Target, a bacterial spore germination immunoglobulin-like domain-containing protein from Alphaproteobacteria: MFAQSDADQPSQAFQEALAAFDQVWAASDLAFTEVTFTDGAATGYGQYTPRENTVFNDQEALTVYAEPVGYAFRQDGSSYSYELTASFKLLNLSGQVLAEQENFATFAGSGRTKKRELSAALTFQFSGLPVGDYKLETRFEDEIGDSQSSFTLPFSVTGTN

Starting design, a 63-residue minibinder: PELLYKDEEFDEEGNLTKRVTIYKEKGLYVIKYEFYDGDYSEVLLFVYDKDGNLLFSIDAVPL

Computed backbone of the complex, before any changes:
């Protein structure tokens, strides 16, 4: 609903595009428009530096940055909320699960608009992993909708810099 | 996995603040610490062999 004022309104074409986008979003399953390891923490949505390689020293922080889309909103009066949870699995190259945790992180919020620019970041620090190649699987669940989506990021642990 | 130990702590409002779990899986022993405070959460995993040697550990936290 637009305010009853003298402010210029968006064009009809703009309003129709917004409505179409809302409809497509609501019909979409959870997915990601961006997933990567970053150098340090992102400072906001879309404000990150992708890591140039996925080779890490022991105990070096692995920061995962993701941009989920298609998650559902719950409306309560004039408030829209979202709630995603994340799980991880650490795998070797053969697919053996070396460690895992379900629902260890929550990304949630509310406000007067549907927040569609959401970034989710997770930091992992592995200590004592043998030198070798691994995969980090992260699964997001939409606690308001009924969808989930996973991504897998390969990485290596080295013994020397 | 075989659960060996579980303990939970709650604040005055009944919110979970800490969970410690020890379990055996595939011949290994895992000690898991979970910490919660509002929007903050953290998981620490320590994986031991059958002789009690630490093999590796994980610290995972949302940003």

The binder's fifth strand pairs backbone to backbone with target residues A121, T123, Q125 and S127. Beside this seam, the target presents the aromatic rings of F88, F104, F107, F124 and F126, while its polar Q101 faces the binder's third and fourth strands. All structures and outcomes here are computed, with no binding measurements behind them.

## Variant 1: F56V, A60Y and P62W

Three substitutions fall on the binder's fifth strand. F56 rests on target L98, A99, G128 and L129, A60 on target F104 and F124, and P62 on target A105 and F107. Predicted binding drops sharply. The binder takes a different pose, with V56 on target F126, Y60 reaching target F107 and L122, and W62 hydrogen-bonding to target Y82. The two new rings may not fit the original arrangement, though no single substitution can be blamed.

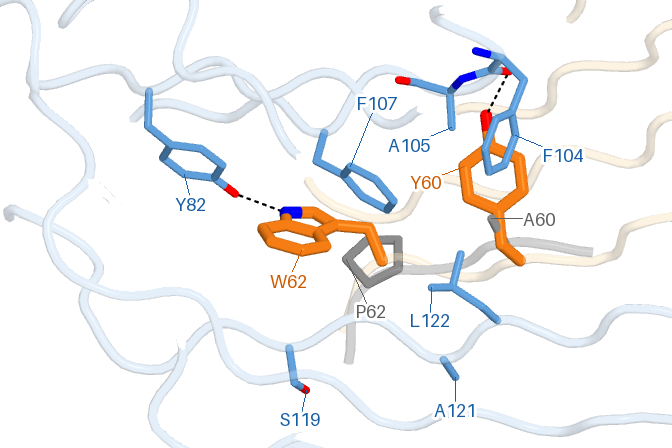
P62W and A60Y near target Y82, F104 and F107, with the old binder laid onto the new pose; old side chains are gray, new ones orange and target residues blue. Here and below, any dashes link polar atoms that lie close in one sampled model; a bond that most other predictions lack is treated as absent in the text.

## Variant 2: F56Y

A hydroxyl is added to binder F56, which lies against target L98, A99, G128 and L129. The result is predicted to be an equally good binder. Y56 loses A99 but gains a hydrogen bond to the backbone of target L98. The ring probably does the same job either way, and the starting design stays as the working design.

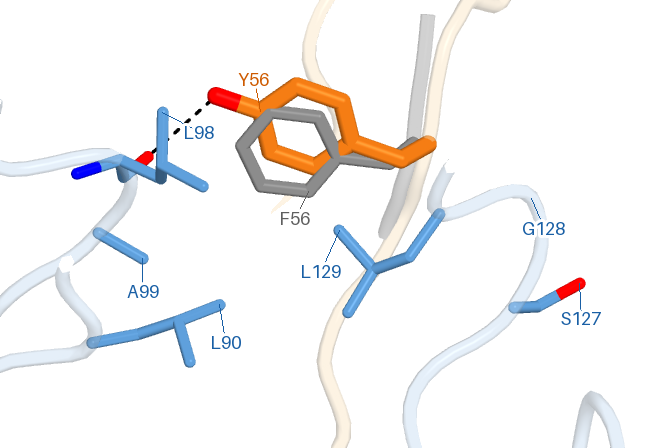
F56Y beside target L98, A99, G128 and L129.

## Variant 3: A60Q

Glutamine replaces binder A60, whose methyl group sits against target F104 and F124. The substitution is likely a setback. The pose changes, and Q60 lies instead on target A105, F107 and L122. A longer, polar side chain seems poorly suited to the tight aromatic space that alanine occupies.

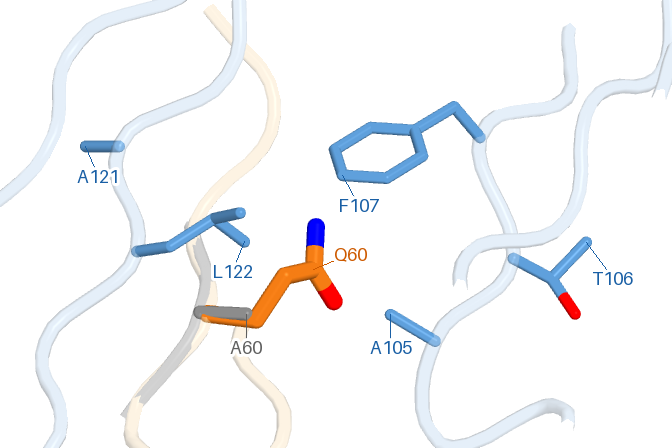
A60Q near target A105, F107 and L122, with the old binder laid onto the new pose.

## Variant 4: L55Q

Binder L55, which only grazes target G128, becomes glutamine. In the modelled complex, this variant binds as favorably as the working design. Q55 is equally peripheral, suggesting that leucine buries little against the target here.

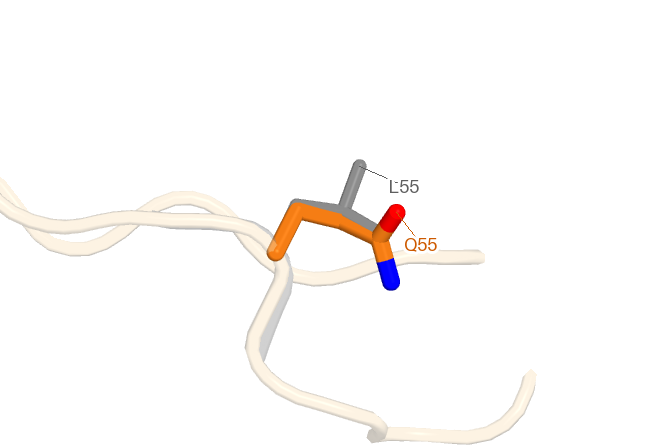
L55Q, with no target residue close enough to be drawn.

## Variant 5: E34Q

Binder E34, on the third strand, hydrogen-bonds to target Q101, and this substitution exchanges its carboxylate for an amide. The effect on binding is probably a wash. Q34 only brushes Q101, so neither the hydrogen bond nor the negative charge appears essential.

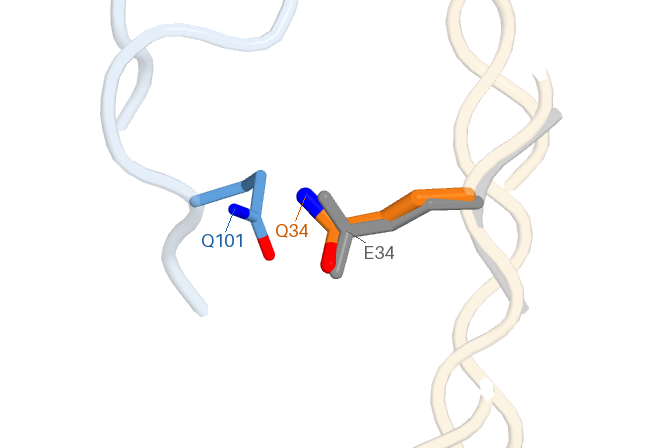
E34Q beside target Q101.

## Variant 6: L45W, F56Q and L63I

Binder L45 touches target F88, and F56 covers the target patch around L98 and L129. The terminal L63 contacts target A41, A121 and T123 and bonds to the backbone of A121. Relative to the working design, these substitutions seem to strongly disfavor complex formation. The pose shifts, W45 and Q56 find no lasting partner, and I63 keeps only side-chain contact with target A121. Loosening both ends of the paired strand is a plausible cause, but the three effects cannot be separated.

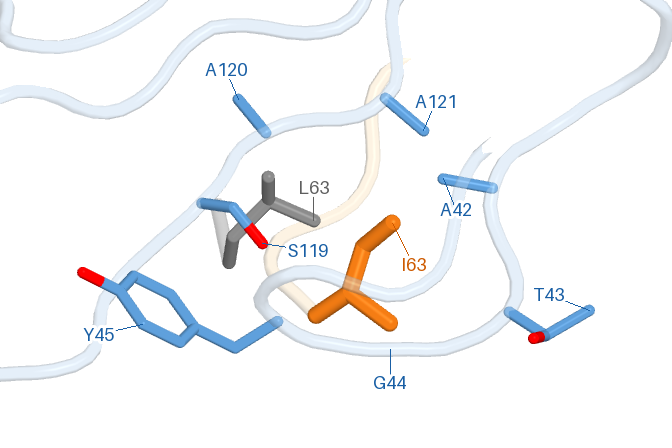
L63I near target Y45, A120 and A121, with the old binder laid onto the new pose.

## Variant 7: K32R

Arginine replaces binder K32, which leans on target Q101 and hydrogen-bonds to it. Predicted binding stays put. R32 makes the same contacts, as might be expected of another long, positively charged hydrogen-bond donor.

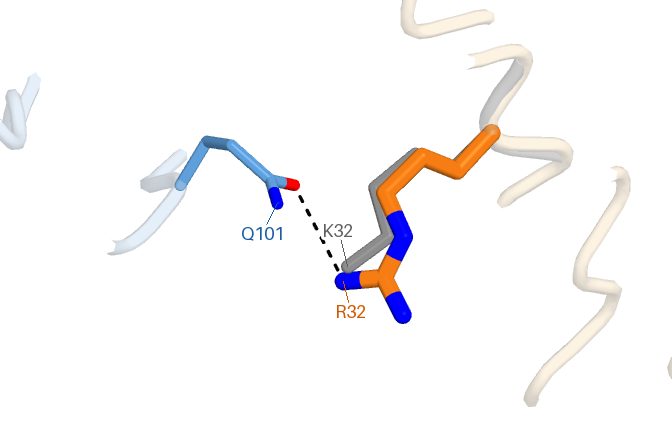
K32R beside target Q101.

## Variant 8: A60I, P62T and L63A

Binder A60 sits on target F104 and F124, P62 on target A105 and F107, and L63 pairs with target A121. Together, the substitutions are predicted to give a weaker binder. I60 adds target F88 and T62 adds target L122, but A63 loses hold of the target. Binder S41 also loses its bond to the backbone of target F104, and binder V43 leaves target Q101. Isoleucine may wedge the surfaces apart, although the shortened terminal residue could equally be responsible.

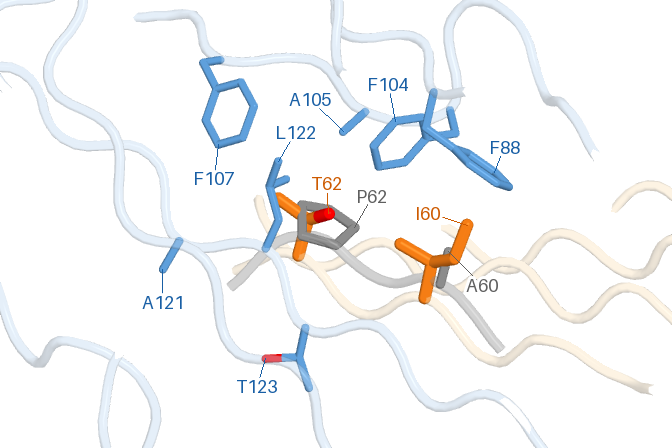
P62T and A60I near target F88, F104, F107 and L122.

## Variant 9: L55S

Serine replaces binder L55, which has only a glancing contact with target G128. This is likely to make no difference to binding. S55 stays just as marginal, and with glutamine also tolerated, the position appears to contribute little to the interface.

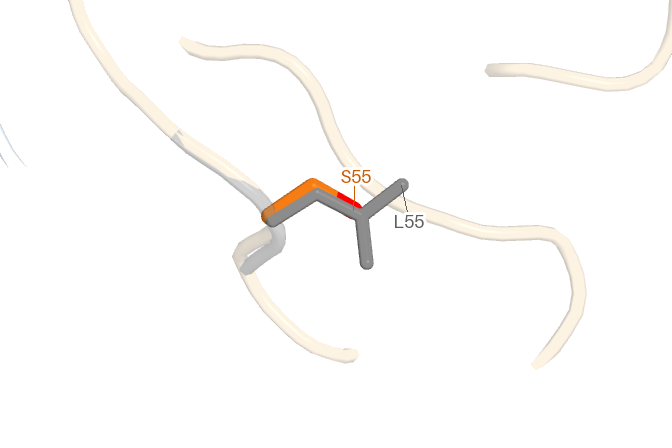
L55S, with no target residue near enough to be shown.

## Variant 10: P62K

Lysine replaces binder P62, which rests on target A105 and F107. In the computed complex, this variant binds more favorably than the working design, and it is carried forward. K62 keeps both contacts, adds target L122 and hydrogen-bonds to the backbone of target T106. Its methylene chain can lie along a nonpolar surface while its amine reaches a carbonyl, which probably explains the gain. Removing proline may also relax the strand.

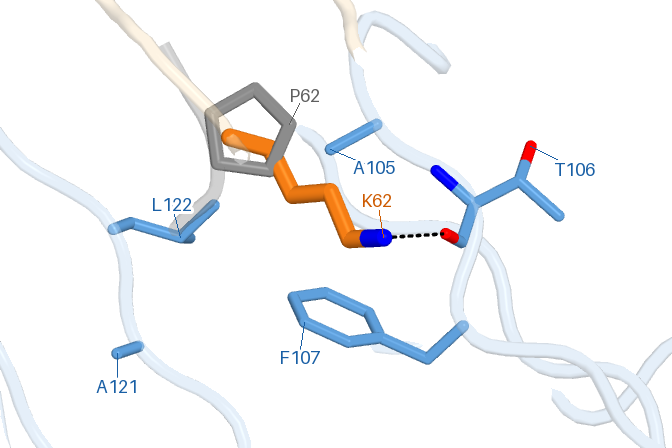
P62K beside target A105, T106, F107 and L122.

## Variant 11: D59E

Binder D59, which pairs with target Q125 through the backbone, is lengthened by one methylene. The probable effect on binding is neutral. E59 keeps the pairing, and neither acid forms a steady side-chain bond to the target, which may be why they are interchangeable.

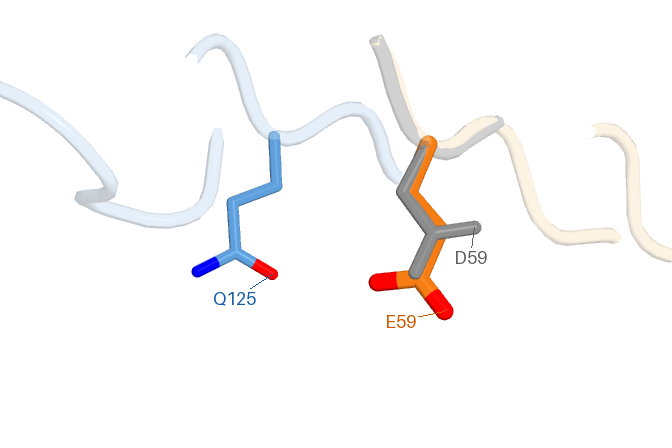
D59E beside target Q125.

## Variant 12: L45S, I58L and K62R

Binder L45 touches target F88, and I58 lies on target F88, L90 and F126. K62 spans target A105, F107 and L122 and bonds to T106. The combination seems to disfavor complex formation, and the working design is retained. R62 reproduces the lysine's contacts, L58 adds target F124 and Q125, and S45 loses F88. Binder F56 also slips off target A99. The cost could come from lost nonpolar packing at 45 or from leucine's different shape at 58, despite its wider reach.

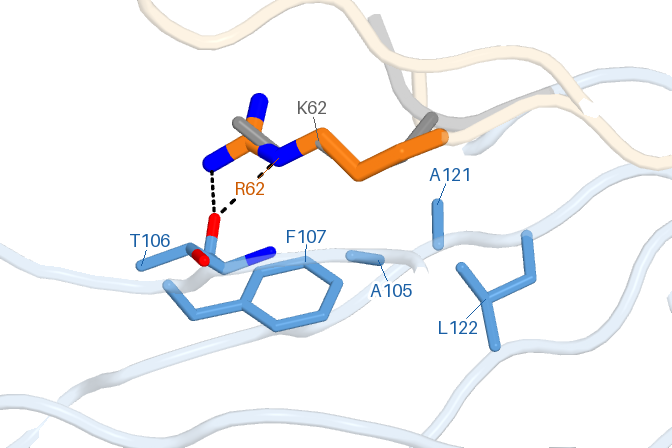
K62R beside target A105, T106, F107 and L122.

## Variant 13: T21R, I58V and D59R

Binder T21 has no regular target partner, I58 lies on target F88, L90 and F126, and D59 pairs with the backbone of target Q125. Predicted binding goes up, and all three substitutions join P62K in the working design. R59 adds a side-chain hydrogen bond to Q125, V58 keeps F88 and F126, and R21 just reaches target Q101. Binder K32 moves from Q101 to the backbone of target E100. The extra bond and a compact, strand-favoring valine are both plausible contributors, but neither is isolated.

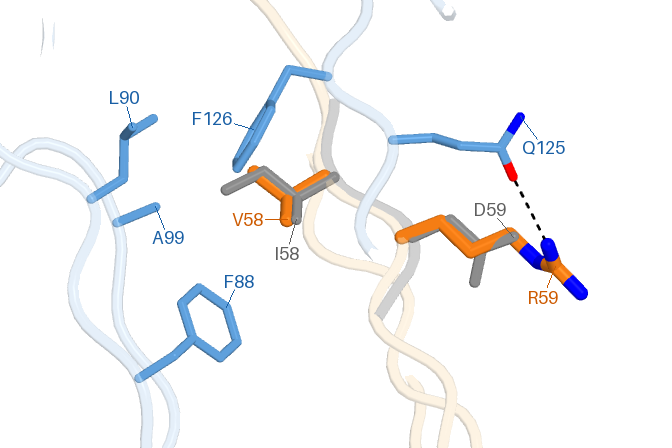
I58V and D59R near target F88, Q125 and F126.

## Variant 14: E34K

This substitution reverses the charge of binder E34, a hydrogen-bond partner of target Q101. It is expected to leave a weaker binder. K34 only skims target Q101, E102 and N103. Because E34Q gave up the same bond without penalty in the starting design, the positive charge is the likelier problem, perhaps through repulsion from the binder's own K32 and R21.

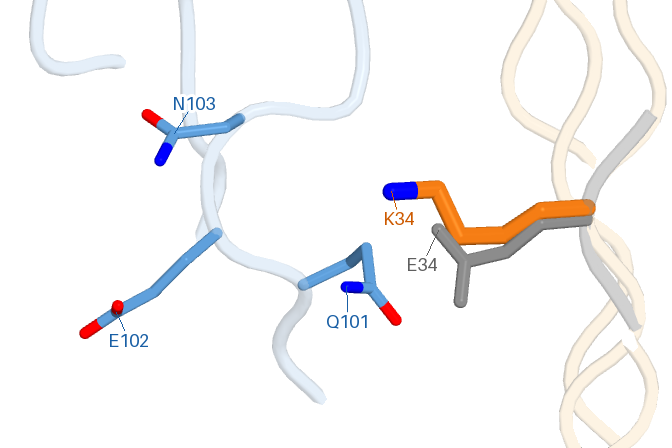
E34K near target Q101, E102 and N103.

## Variant 15: E34S, V58Y and V61N

Binder E34 bonds to target Q101, V58 sits on target F88 and F126, and V61 pairs with the backbone of target T123. The combination is likely a major setback. S34 loses contact, while N61 preserves the pairing. Y58 reaches target A99 and bonds to Q101 and the E100 backbone, as binder F56 loses target L98. The new bonds do not explain the result. Crowding by tyrosine could contribute, as could asparagine's lower preference for strands.

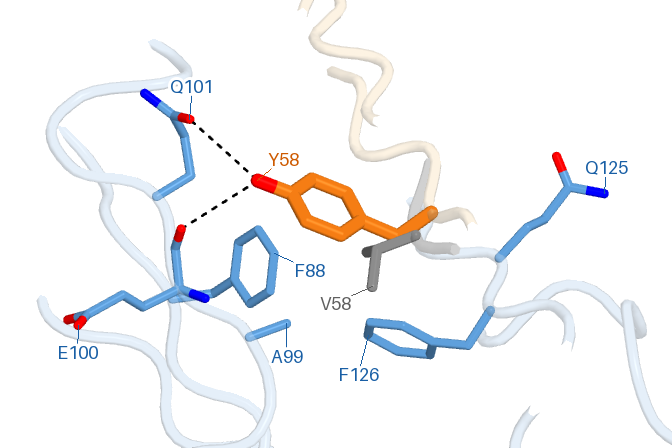
V58Y among target F88, A99, E100, Q101 and F126.

## Variant 16: K32Q, V58L and R59T

Binder K32 bonds to the backbone of target E100, V58 contacts target F88 and F126, and R59 holds target Q125 by both backbone and side chain. As modelled, this variant binds less favorably than the working design. Q32 bonds to both E100 and Q101, and L58 keeps the valine's partners, but T59 retains only the backbone pairing. Losing the arginine's bond is one possible cause. Leucine at 58, also present in the unfavorable variant 12, is another.

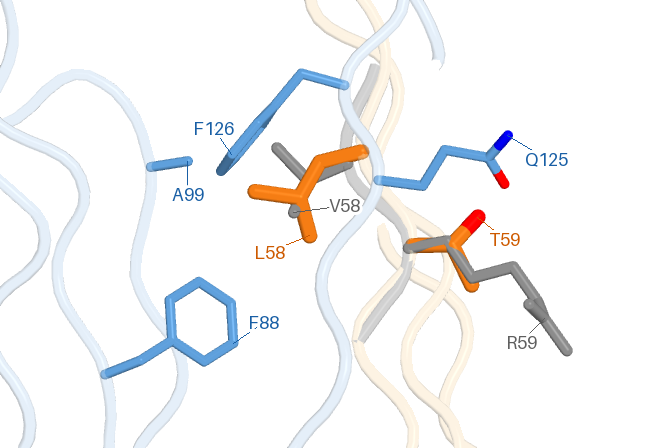
V58L and R59T near target F88, Q125 and F126.

## Variant 17: R21N

Asparagine replaces binder R21, which makes only a faint contact with target Q101. The probable result is unchanged binding. N21 no longer engages the target, while binder K32 and E34 settle against Q101. Arginine thus seems dispensable here, which points to I58V, D59R or both as the source of the gain in variant 13.

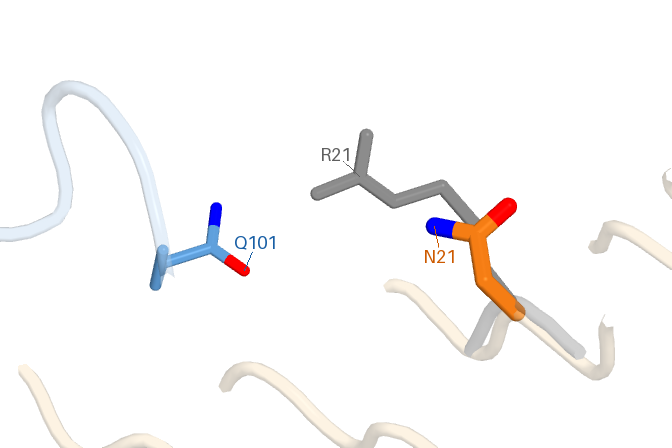
R21N near target Q101.

## Variant 18: F56Y

Tyrosine is tried at position 56 in the current working design, where F56 still covers target L98, A99, G128 and L129. It seems to leave complex formation unaffected. Y56 again trades contact with A99 for a bond to the L98 backbone. That bond may only repay the cost of stripping water from the hydroxyl.

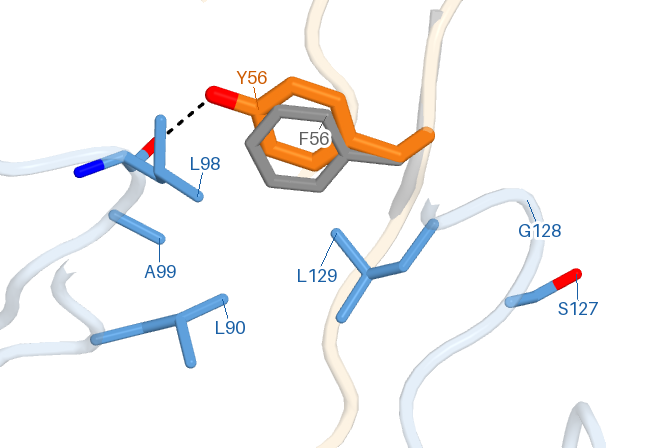
F56Y near target L98, A99, G128 and L129.

## Variant 19: K24R, Y36R and F56Y

Binder K24 stands clear of the target, Y36 lightly touches target N103 and F104, and F56 occupies the target patch around L98. Predicted binding holds level, so the working design is kept. R24 remains uninvolved, R36 bonds to the backbones of target N103 and F104, and Y56 bonds to that of target L98. These added bonds bring no net benefit, possibly because water satisfies such edge groups about as well.

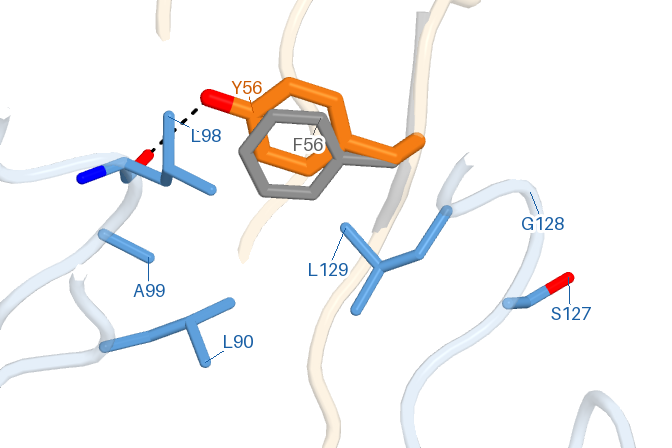
F56Y beside target L98, G128 and L129.

## What the target asks of a binder

The best design is variant 13, which carries T21R, I58V, D59R and P62K: PELLYKDEEFDEEGNLTKRVRIYKEKGLYVIKYEFYDGDYSEVLLFVYDKDGNLLFSVRAVKL

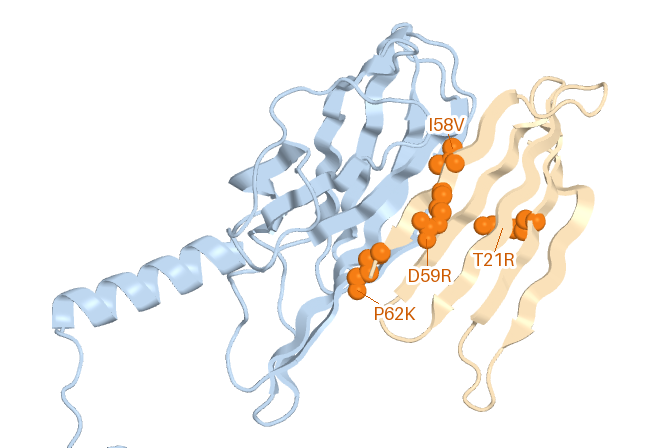
The whole final complex, with the target pale blue, the binder pale orange and the side chains that differ from the start as orange spheres.

This design is predicted to bind far better than the start, with a confidently modelled interface. Its fifth strand carries most of that interface, with binder S57, R59 and V61 pairing with target S127, Q125 and T123. Binder K32, E34, S41 and V43 support it along target E100, Q101 and F104.

Along the paired strand, the predictions favor an aromatic ring at binder position 56, either phenylalanine or tyrosine, over target L98 and L129. They favor alanine at 60, where target F88, F104 and F124 appear to leave little room. At 62 they favor lysine, which combines nonpolar packing with a bond to the target T106 backbone and provides the only gain traced to a single substitution. They also favor valine at 58, against target F88 and F126, together with arginine at 59, bonded to target Q125, although the two shares remain unresolved. Binder positions 21 and 55 are permissive, 32 accepts lysine or arginine, and 34 accepts glutamate or glutamine.

The predictions argue against glutamine at 60 and lysine at 34. On the weaker evidence of combined substitutions, they also discourage other large residues at 60, leucine or tyrosine at 58, and loss of the ring at 56. Extra contacts alone are a poor guide, since several variants gain them with no predicted benefit.